Scientist: The target is a ubiquitin family protein from Giardia.

Target sequence: MGIWIIATDDNATKAAVNIDPKATVFDLKRELEKHYCCEPEFMVLSYNGYTLENELTLEECRLQTHSQVFVHARLIGV

Starting nanobody, numbered sequentially along the chain: QVQLQESGGGLVQPGGSLRLSCAASGRTSDIYGMSWFRQAPGKEREFVATAYESGGRTFYADSVQGRFTVSRDNAKNTVYLQMNSLKPEDTAVYYCAIVDLNRRSFSYDYWGQGTQVTVSS

Predicted structure:
């Protein structure tokens, strides 16, 4: 039913989450909050070199099972 | 470096309550988040709750939402987990973990030794 997304942070710590492809990028950030101690509003996800926008669905971002997203923290004051 | 000490585990009947504590000592000036995880025998460790450094913001796993309350006392660098309406499926070793602001990632840097919570009739 869902797709498996592989997240990786700057320390190369990986997390795998299963999520509905019709869910939003913000929903993905909320799942990743279970693995990374980072509030979603400070979380930046990138895929294939592009920043993922909160309001888009995962399928709109062309994410598929085993797609790898990178997790970064938003800089303070930016 | 940081040392974490959990306490407050024990045996309790279904429907009962327990309060866990975890005190952080050592180099503690830059703790961003203090979190609880749990691991039942034969299962993977799972997220329970986080208390972030400011604003009182908290985040909970769905399985404990409404029953558990996480809080922290920043003056004591201590996080608490108030567990109400306990169920047998809450039986696990509960671990405290923290994220240090001086790291460039939000992976958990330090973990406690764990405290056993057993809920049985």
């Amino acid at each position: 039913m869902g797709i498996w997304i592989i997240a990786t942070d700057d320390n190369a710590t990986k997390a795998a989450v299963n999520i509905d492809p019709k869910a939003t990028v913000f929903d993905l950030k909320r799942e990743l909050e279970k693995h990374y101690c980072c509030e979603p509003e400070f979380m930046v996800l990138s895929y294939n070199g592009y920043t993922l926008e909160n309001e888009l669905t995962l399928e709109e971002c062309r994410l598929q099972t085993h797609s790898q997203v990178f997790v970064h923290a938003r800089l303070i004051g930016v | 470096q940081v040392q974490l000490q959990e306490s407050g585990g024990g045996l309790v009947q279904p429907g009962g309550s327990l309060r866990l504590s975890c005190a952080a000592s050592g180099r503690t000036s830059d703790i961003y988040g203090m979190s609880w995880f749990r691991q039942a025998p034969g299962k993977e460790r799972e997220f329970v709750a986080t208390a972030y450094e400011s604003g009182g913001r908290t985040f909970y796993a769905d399985s404990v939402q409404g029953r558990f309350t996480v809080s922290r006392d920043n003056a004591k660098n201590t996080v608490y987990l108030q567990m109400n309406s306990l169920k047998p499926e809450d039986t696990a070793v509960y671990y405290c973990a923290i994220v240090d602001l001086n790291r460039r990632s939000f992976s958990y840097d330090y973990w406690g030794q764990g405290t056993q919570v057993t809920v049985s009739s």

Colleague: All structures and binding effects here are model predictions, so experiments might disagree.

Scientist: Could Y52→N, F59→N and S107→H in the nanobody boost binding?

Colleague: No, predicted binding falls sharply. In the starting design, CDR2's Y52 hydrogen-bonds to target E33 and lies against C37, C38 and E39, while F59 covers target E33 and K34. CDR3's S107 hydrogen-bonds to target D9 and T13. The mutant has no reliable pose, perhaps because asparagines cannot replace two aromatic surfaces.

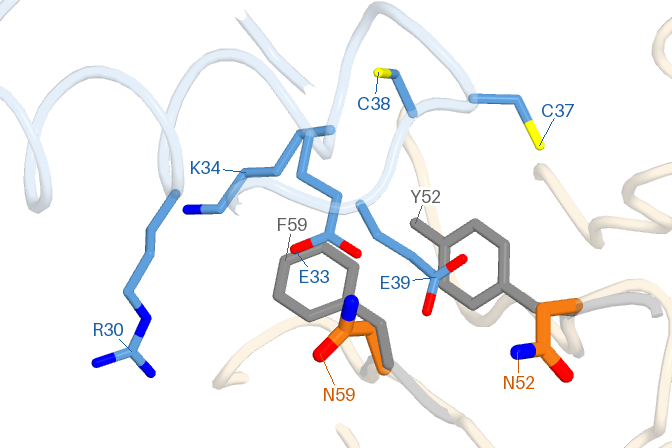
Y52→N and F59→N overlaid on the earlier pose near target E33, K34 and E39, with old side chains gray, new ones orange and target residues blue. In every panel, a dashed line is a polar contact in that particular model; a bond that most other predictions lack is treated as absent in the text.

Scientist: Should I prioritize F59→P with Y108→W?

Colleague: Yes, predicted binding rises, and this becomes the parent sequence. CDR3's Y108 touches only target C37, whereas the larger tryptophan also reaches H35 and Y36, a plausible source of the gain. P59 keeps target E33 but releases K34, which forms a salt bridge with framework D62. These gains apparently outweigh binder R57 losing its salt bridge to target E39.

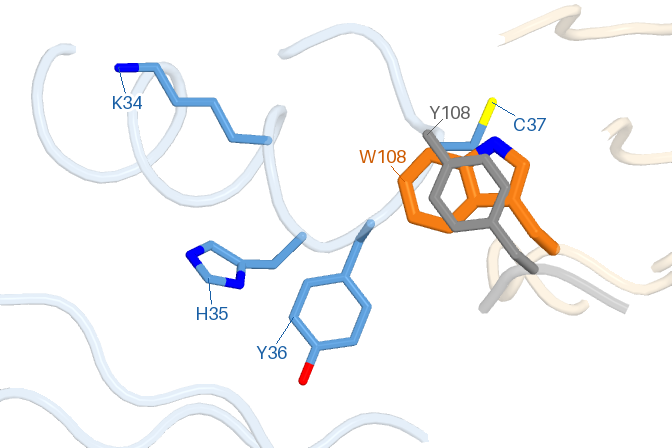
Y108→W beside target H35, Y36 and C37.

Scientist: Tell me whether G33→A, Y52→F and R57→K leave binding better or worse.

Colleague: Much worse, by prediction, with no dependable pose. Phenylalanine lacks the hydroxyl that Y52 offers target E33, and lysine may not reproduce R57's salt bridge to that same glutamate. CDR1's G33 grazes target C37, so even a methyl might crowd it.

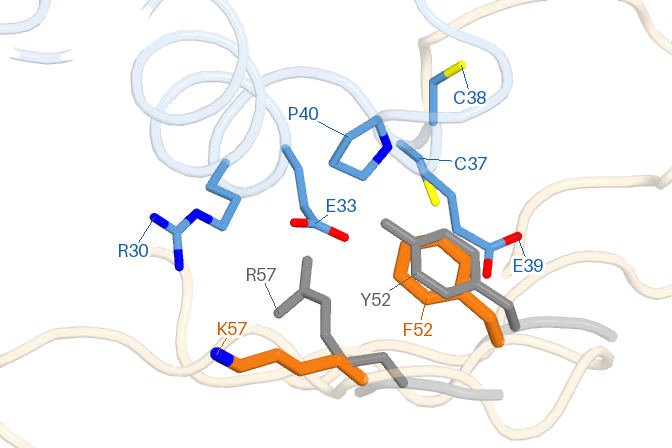
Y52→F and R57→K near target R30, E33 and E39.

Scientist: Which way do S105→T and F106→M in CDR3 shift affinity?

Colleague: Upward, in the prediction, so both join the parent sequence. F106 rests on target C37, C38 and A73. Methionine keeps the backbone hydrogen bond to C37 and spreads across target D9, Y36, C38, V71, H72 and A73, suggesting that a flexible hydrophobic chain fits better than a rigid ring. T105 retains serine's hydrogen bond to target N11.

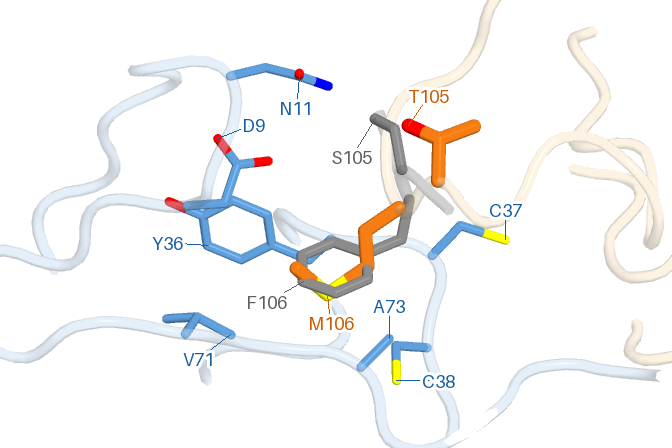
F106→M and S105→T among target N11, Y36, C38, V71 and A73.

Scientist: Could R104→E and S107→T strengthen binding?

Colleague: No, binding likely stays level, so neither is kept. Binder R104 only brushes target V78, and glutamate finds no lasting partner. T107 settles against target T13 and Y36, improving on serine's faint contacts, but Y52 loses target C37.

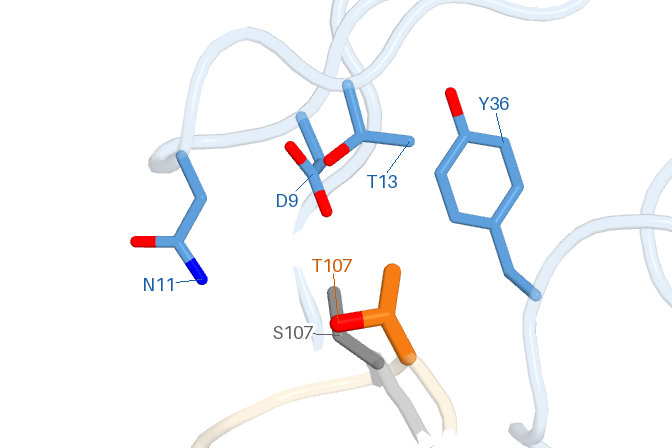
S107→T near target T13 and Y36.

Scientist: Is T50→L with Y52→F worth making?

Colleague: No, predicted binding drops steeply, and no convincing pose emerges. CDR2's T50 just reaches target C37, where leucine may be too bulky. F52 again removes the hydrogen bond to target E33. Either could be responsible.

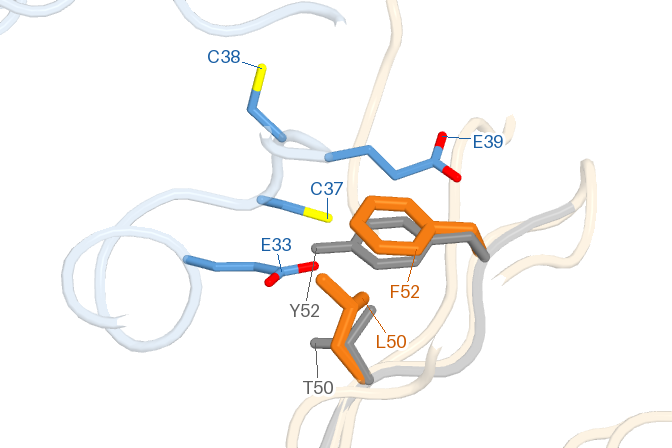
Y52→F and T50→L overlaid on the earlier pose near target E33 and C37.

Scientist: Is binding better or worse with R103→H, R104→Y and S107→T?

Colleague: Better, by prediction, and all three enter the parent sequence. Unlike the loosely placed arginine, Y104 hydrogen-bonds to the backbone of target C37 and lays its ring against A73 and I76. T107 sits on target T13, while position 103 has no steady contact before or after. Tyrosine seems the likeliest contributor, offsetting losses that include T105's hydrogen bond to target N11.

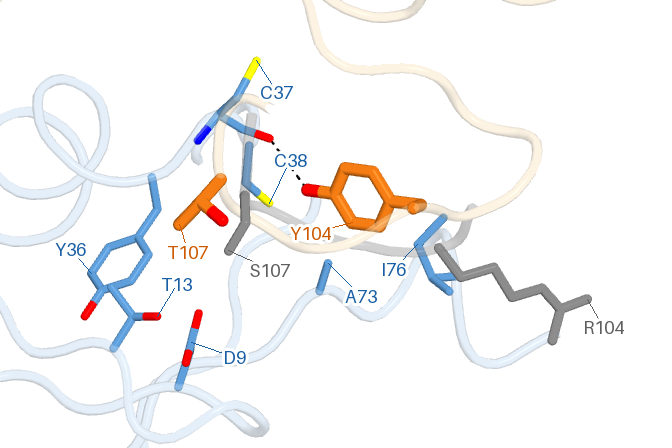
R104→Y and S107→T near target T13, C37, A73 and I76.

Scientist: Predict how V99→Y and T107→Q shift affinity.

Colleague: Downward; affinity likely drops. CDR3's Y99 touches target C37 just as valine does, and Q107 keeps target T13 while adding a hydrogen bond to H35's backbone. However, binder Y104 loses its hold on target C37 and A73. The added bulk may displace it.

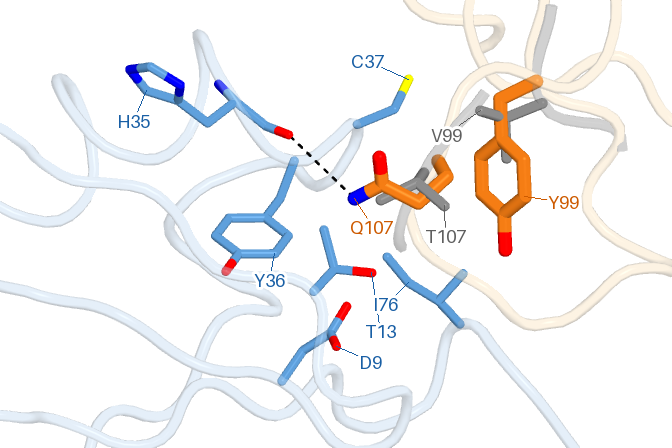
T107→Q and V99→Y near target T13, H35 and C37.

Scientist: Might T50→I and T105→P improve binding?

Colleague: No, they likely weaken it greatly. I50 only skims target E33 and C37, and P105 gives up threonine's light touch on N11. Binder Y104 loses its hydrogen bond to target C37, possibly because the neighboring proline constrains the loop.

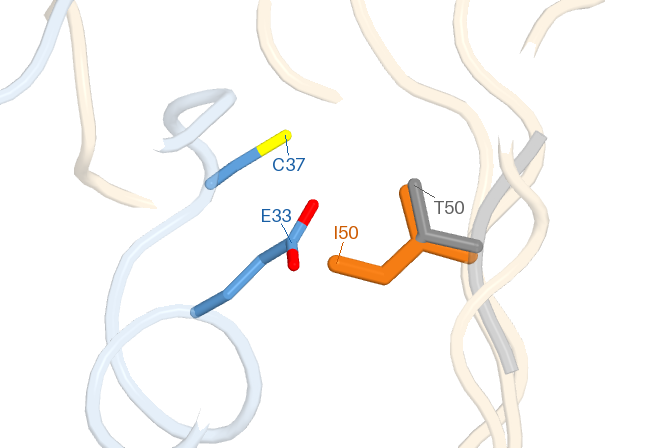
T50→I beside target E33 and C37.

Scientist: Should Y32→L with Y104→W be a priority?

Colleague: No, expected binding falls a long way, with no trustworthy pose. CDR1's Y32 lies along target C37, C38 and E39, hydrogen-bonding to E39's side chain and backbone. Leucine's side chain cannot form such bonds, and tryptophan lacks the hydroxyl Y104 can offer target C37.

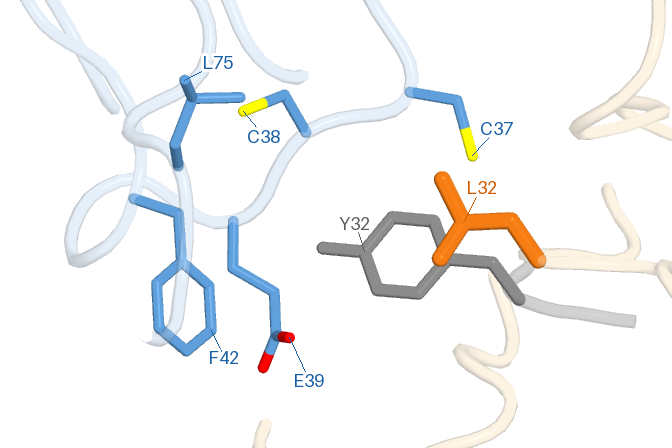
Y32→L beside target C37, C38 and E39.

Scientist: How do Y52→V and S54→T compare with the parent sequence?

Colleague: Far worse in the model, which finds no credible pose. Valine lacks Y52's reach across target E33, C38 and E39, as well as its hydroxyl. CDR2's S54 hydrogen-bonds to target E39; threonine could too, so I suspect the tyrosine's loss more.

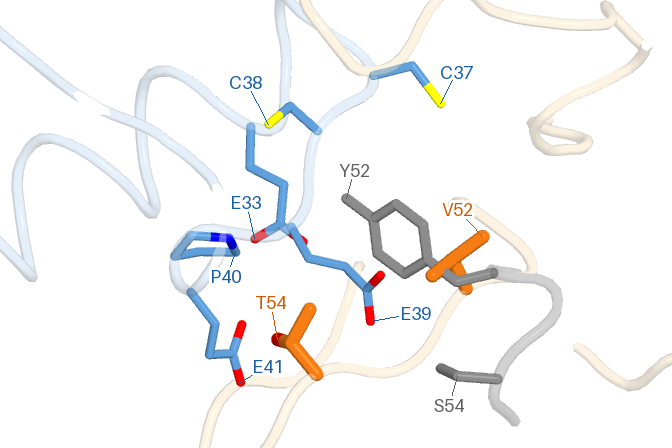
Y52→V and S54→T overlaid on the earlier pose near target E33 and E39.

Scientist: Where does affinity go with G33→E and S54→G?

Colleague: Steeply down, by prediction, and the pose is uncertain. Glycine removes S54's hydrogen bond to target E39. Replacing binder G33 with glutamate probably crowds target C37 and brings negative charge toward an already acidic patch.

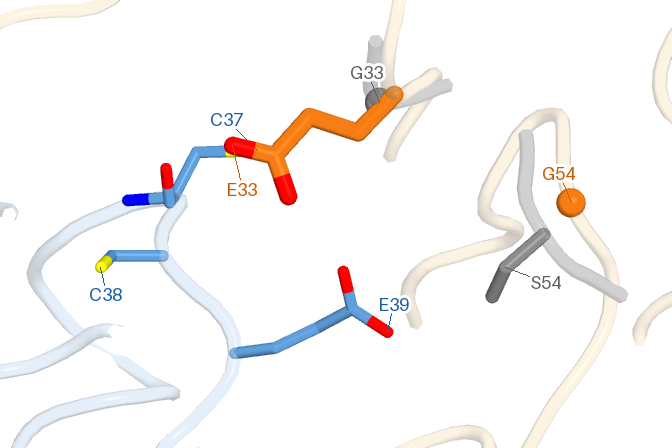
G33→E and S54→G overlaid on the earlier pose near target C37 and E39.

Scientist: Could Y52→P and L101→V tighten binding?

Colleague: No, they likely weaken it severely, leaving no reliable pose. Proline removes Y52's ring and its hydrogen bond to target E33, and may distort CDR2. In CDR3, L101 leans on target I76, which the shorter valine may not reach.

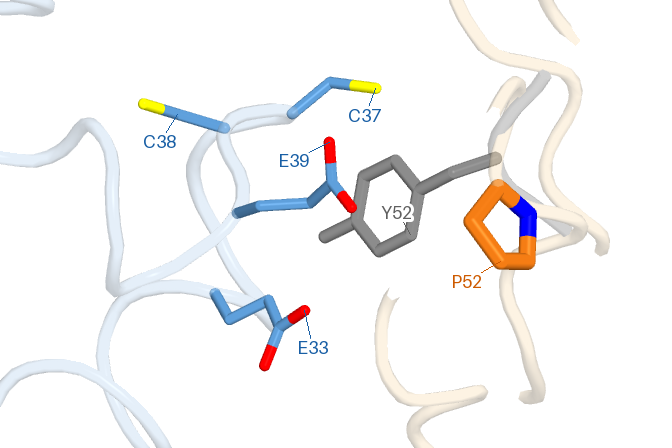
Y52→P overlaid on the earlier pose near target E33, C38 and E39.

Scientist: Would you prioritize R57→H, P59→K and V99→L?

Colleague: No, predicted binding plunges, and the mutant cannot be placed with confidence. Histidine, shorter and mostly neutral, is a poor substitute in R57's salt bridge to target E33. The other changes may disturb P59's fit against that glutamate and V99's against target C37.

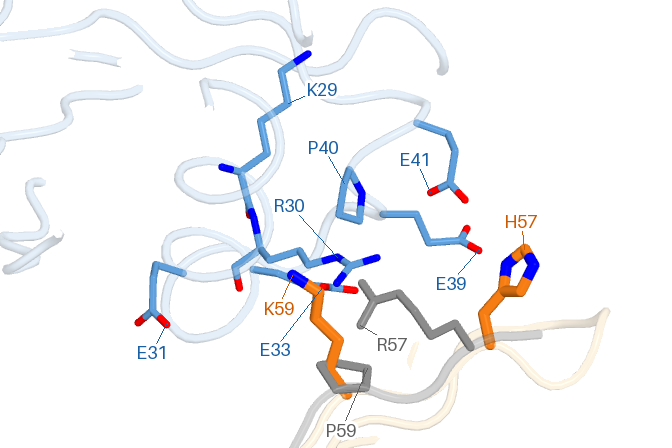
R57→H and P59→K overlaid on the earlier pose near target R30, E33 and E39.

Scientist: Better or worse with G33→S, V99→L and L101→Q?

Colleague: Much worse, the model says. S33 and L99 meet target C37 much as before, but polar Q101 abandons leucine's hydrophobic contact with target I76. Binder Y104 also loses target A73 and its hydrogen bond to C37, suggesting that these neighbors help position it.

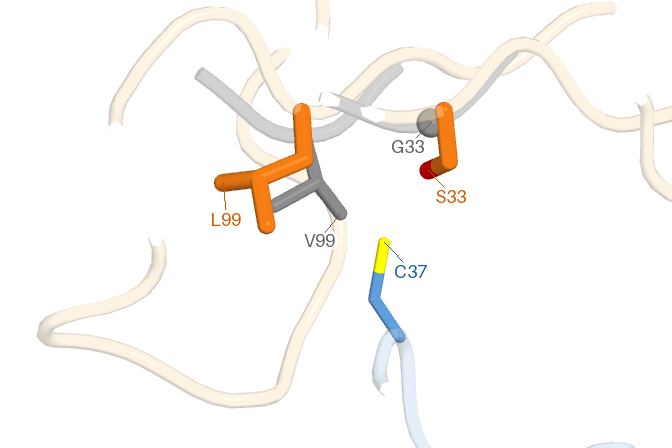
V99→L and G33→S beside target C37.

Scientist: In which direction do S54→E, R57→K and M106→A move affinity?

Colleague: Far downward, in the prediction, with no dependable pose. Alanine cannot fill M106's place among target Y36, C38 and V71 through A73. E54 would put a like charge beside serine's partner, target E39, and K57 may weaken the salt bridge to target E33.

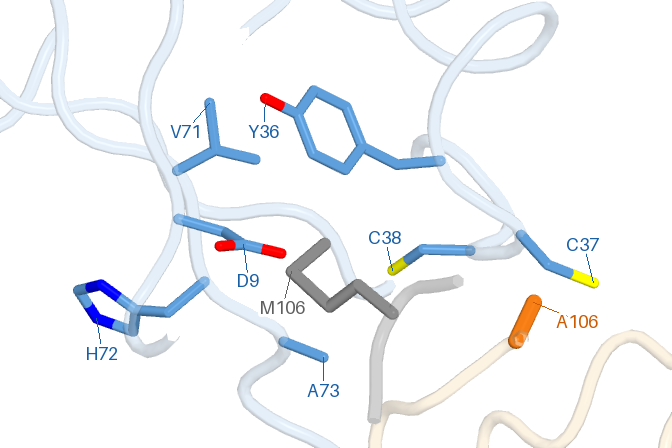
M106→A overlaid on the earlier pose among target Y36, C38, V71 and A73.

Scientist: Could Y32→P and T105→I boost binding?

Colleague: No, a large loss is predicted. P32 keeps none of tyrosine's contacts with target C37 through E39, while I105, like threonine, hardly reaches target N11. Binder Y104 picks up target L75 but loses its hydrogen bond to C37.

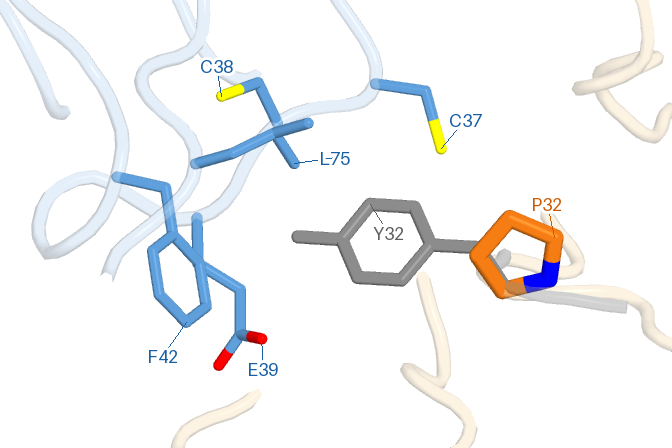
Y32→P beside target C37, C38 and E39.

Scientist: Should I favor T50→V, Y52→T and M106→L?

Colleague: No, expected binding falls heavily, without a convincing pose. Threonine's hydroxyl is probably too close to the backbone to replace Y52's bond to target E33. Branched leucine may not follow methionine's path toward target V71, and V50 removes a polar group near target C37.

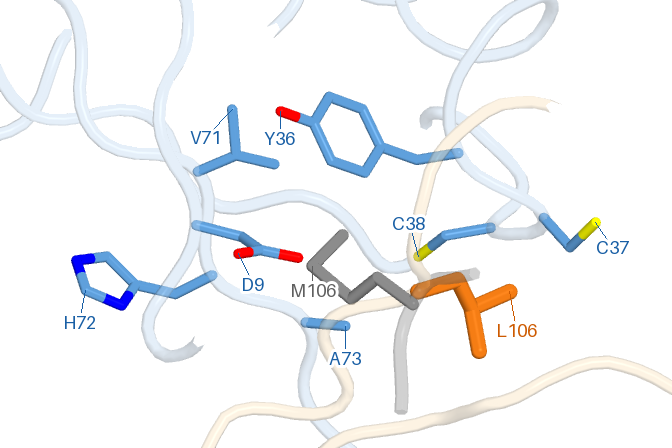
M106→L among target Y36, C38, V71 and A73.

Scientist: Do Y104→D and T107→V leave binding better or worse?

Colleague: Worse, by prediction. D104 only grazes target N11, giving up tyrosine's packing on A73 and I76 and its hydrogen bond to C37. V107 touches target T13 as threonine does, so the missing ring is the likelier cause.

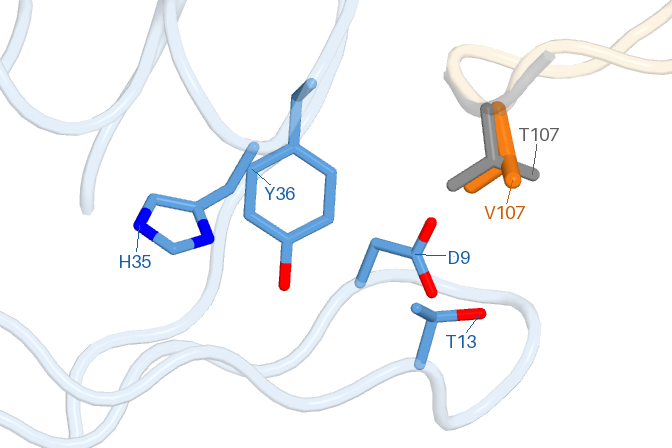
T107→V near target T13 and Y36.

Scientist: Which design comes out best overall?

Colleague: The one carrying F59→P, R103→H, R104→Y, S105→T, F106→M, S107→T and Y108→W. It has a confidently modelled interface and is predicted to bind far better than the start.

Final sequence: QVQLQESGGGLVQPGGSLRLSCAASGRTSDIYGMSWFRQAPGKEREFVATAYESGGRTPYADSVQGRFTVSRDNAKNTVYLQMNSLKPEDTAVYYCAIVDLNHYTMTWDYWGQGTQVTVSS

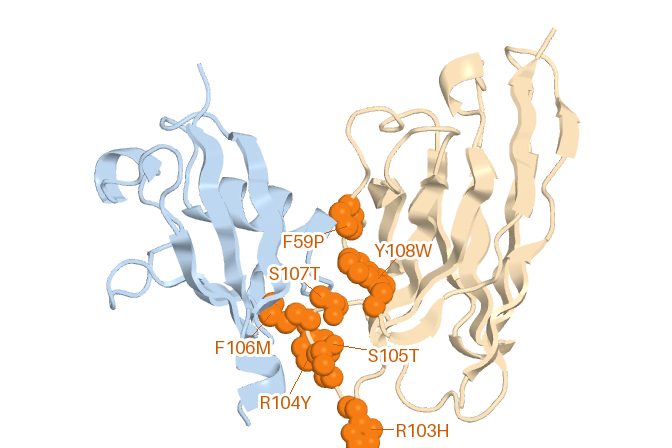
The whole final complex, with the target pale blue, the binder pale orange and side chains that differ from the start as orange spheres.

Scientist: So what does this target want from a binder?

Colleague: The predictions favor surrounding the target's Y36 to E39 loop with side chains that combine packing and hydrogen bonding. On the acidic side, that means binder Y32 and S54 for target E39, and Y52 and R57 for target E33.

In CDR3, they favor flexible, hydrophobic M106 reaching target V71 through A73, and broad W108 across target H35 through C37. Y104 bridges target C37's backbone and I76, with L101 also on I76.

They disfavor replacing the three tyrosines, enlarging binder G33, T50 or V99 near target C37, and adding acidic residues near target E39. Every mutant combines changes, so these individual preferences remain inferences.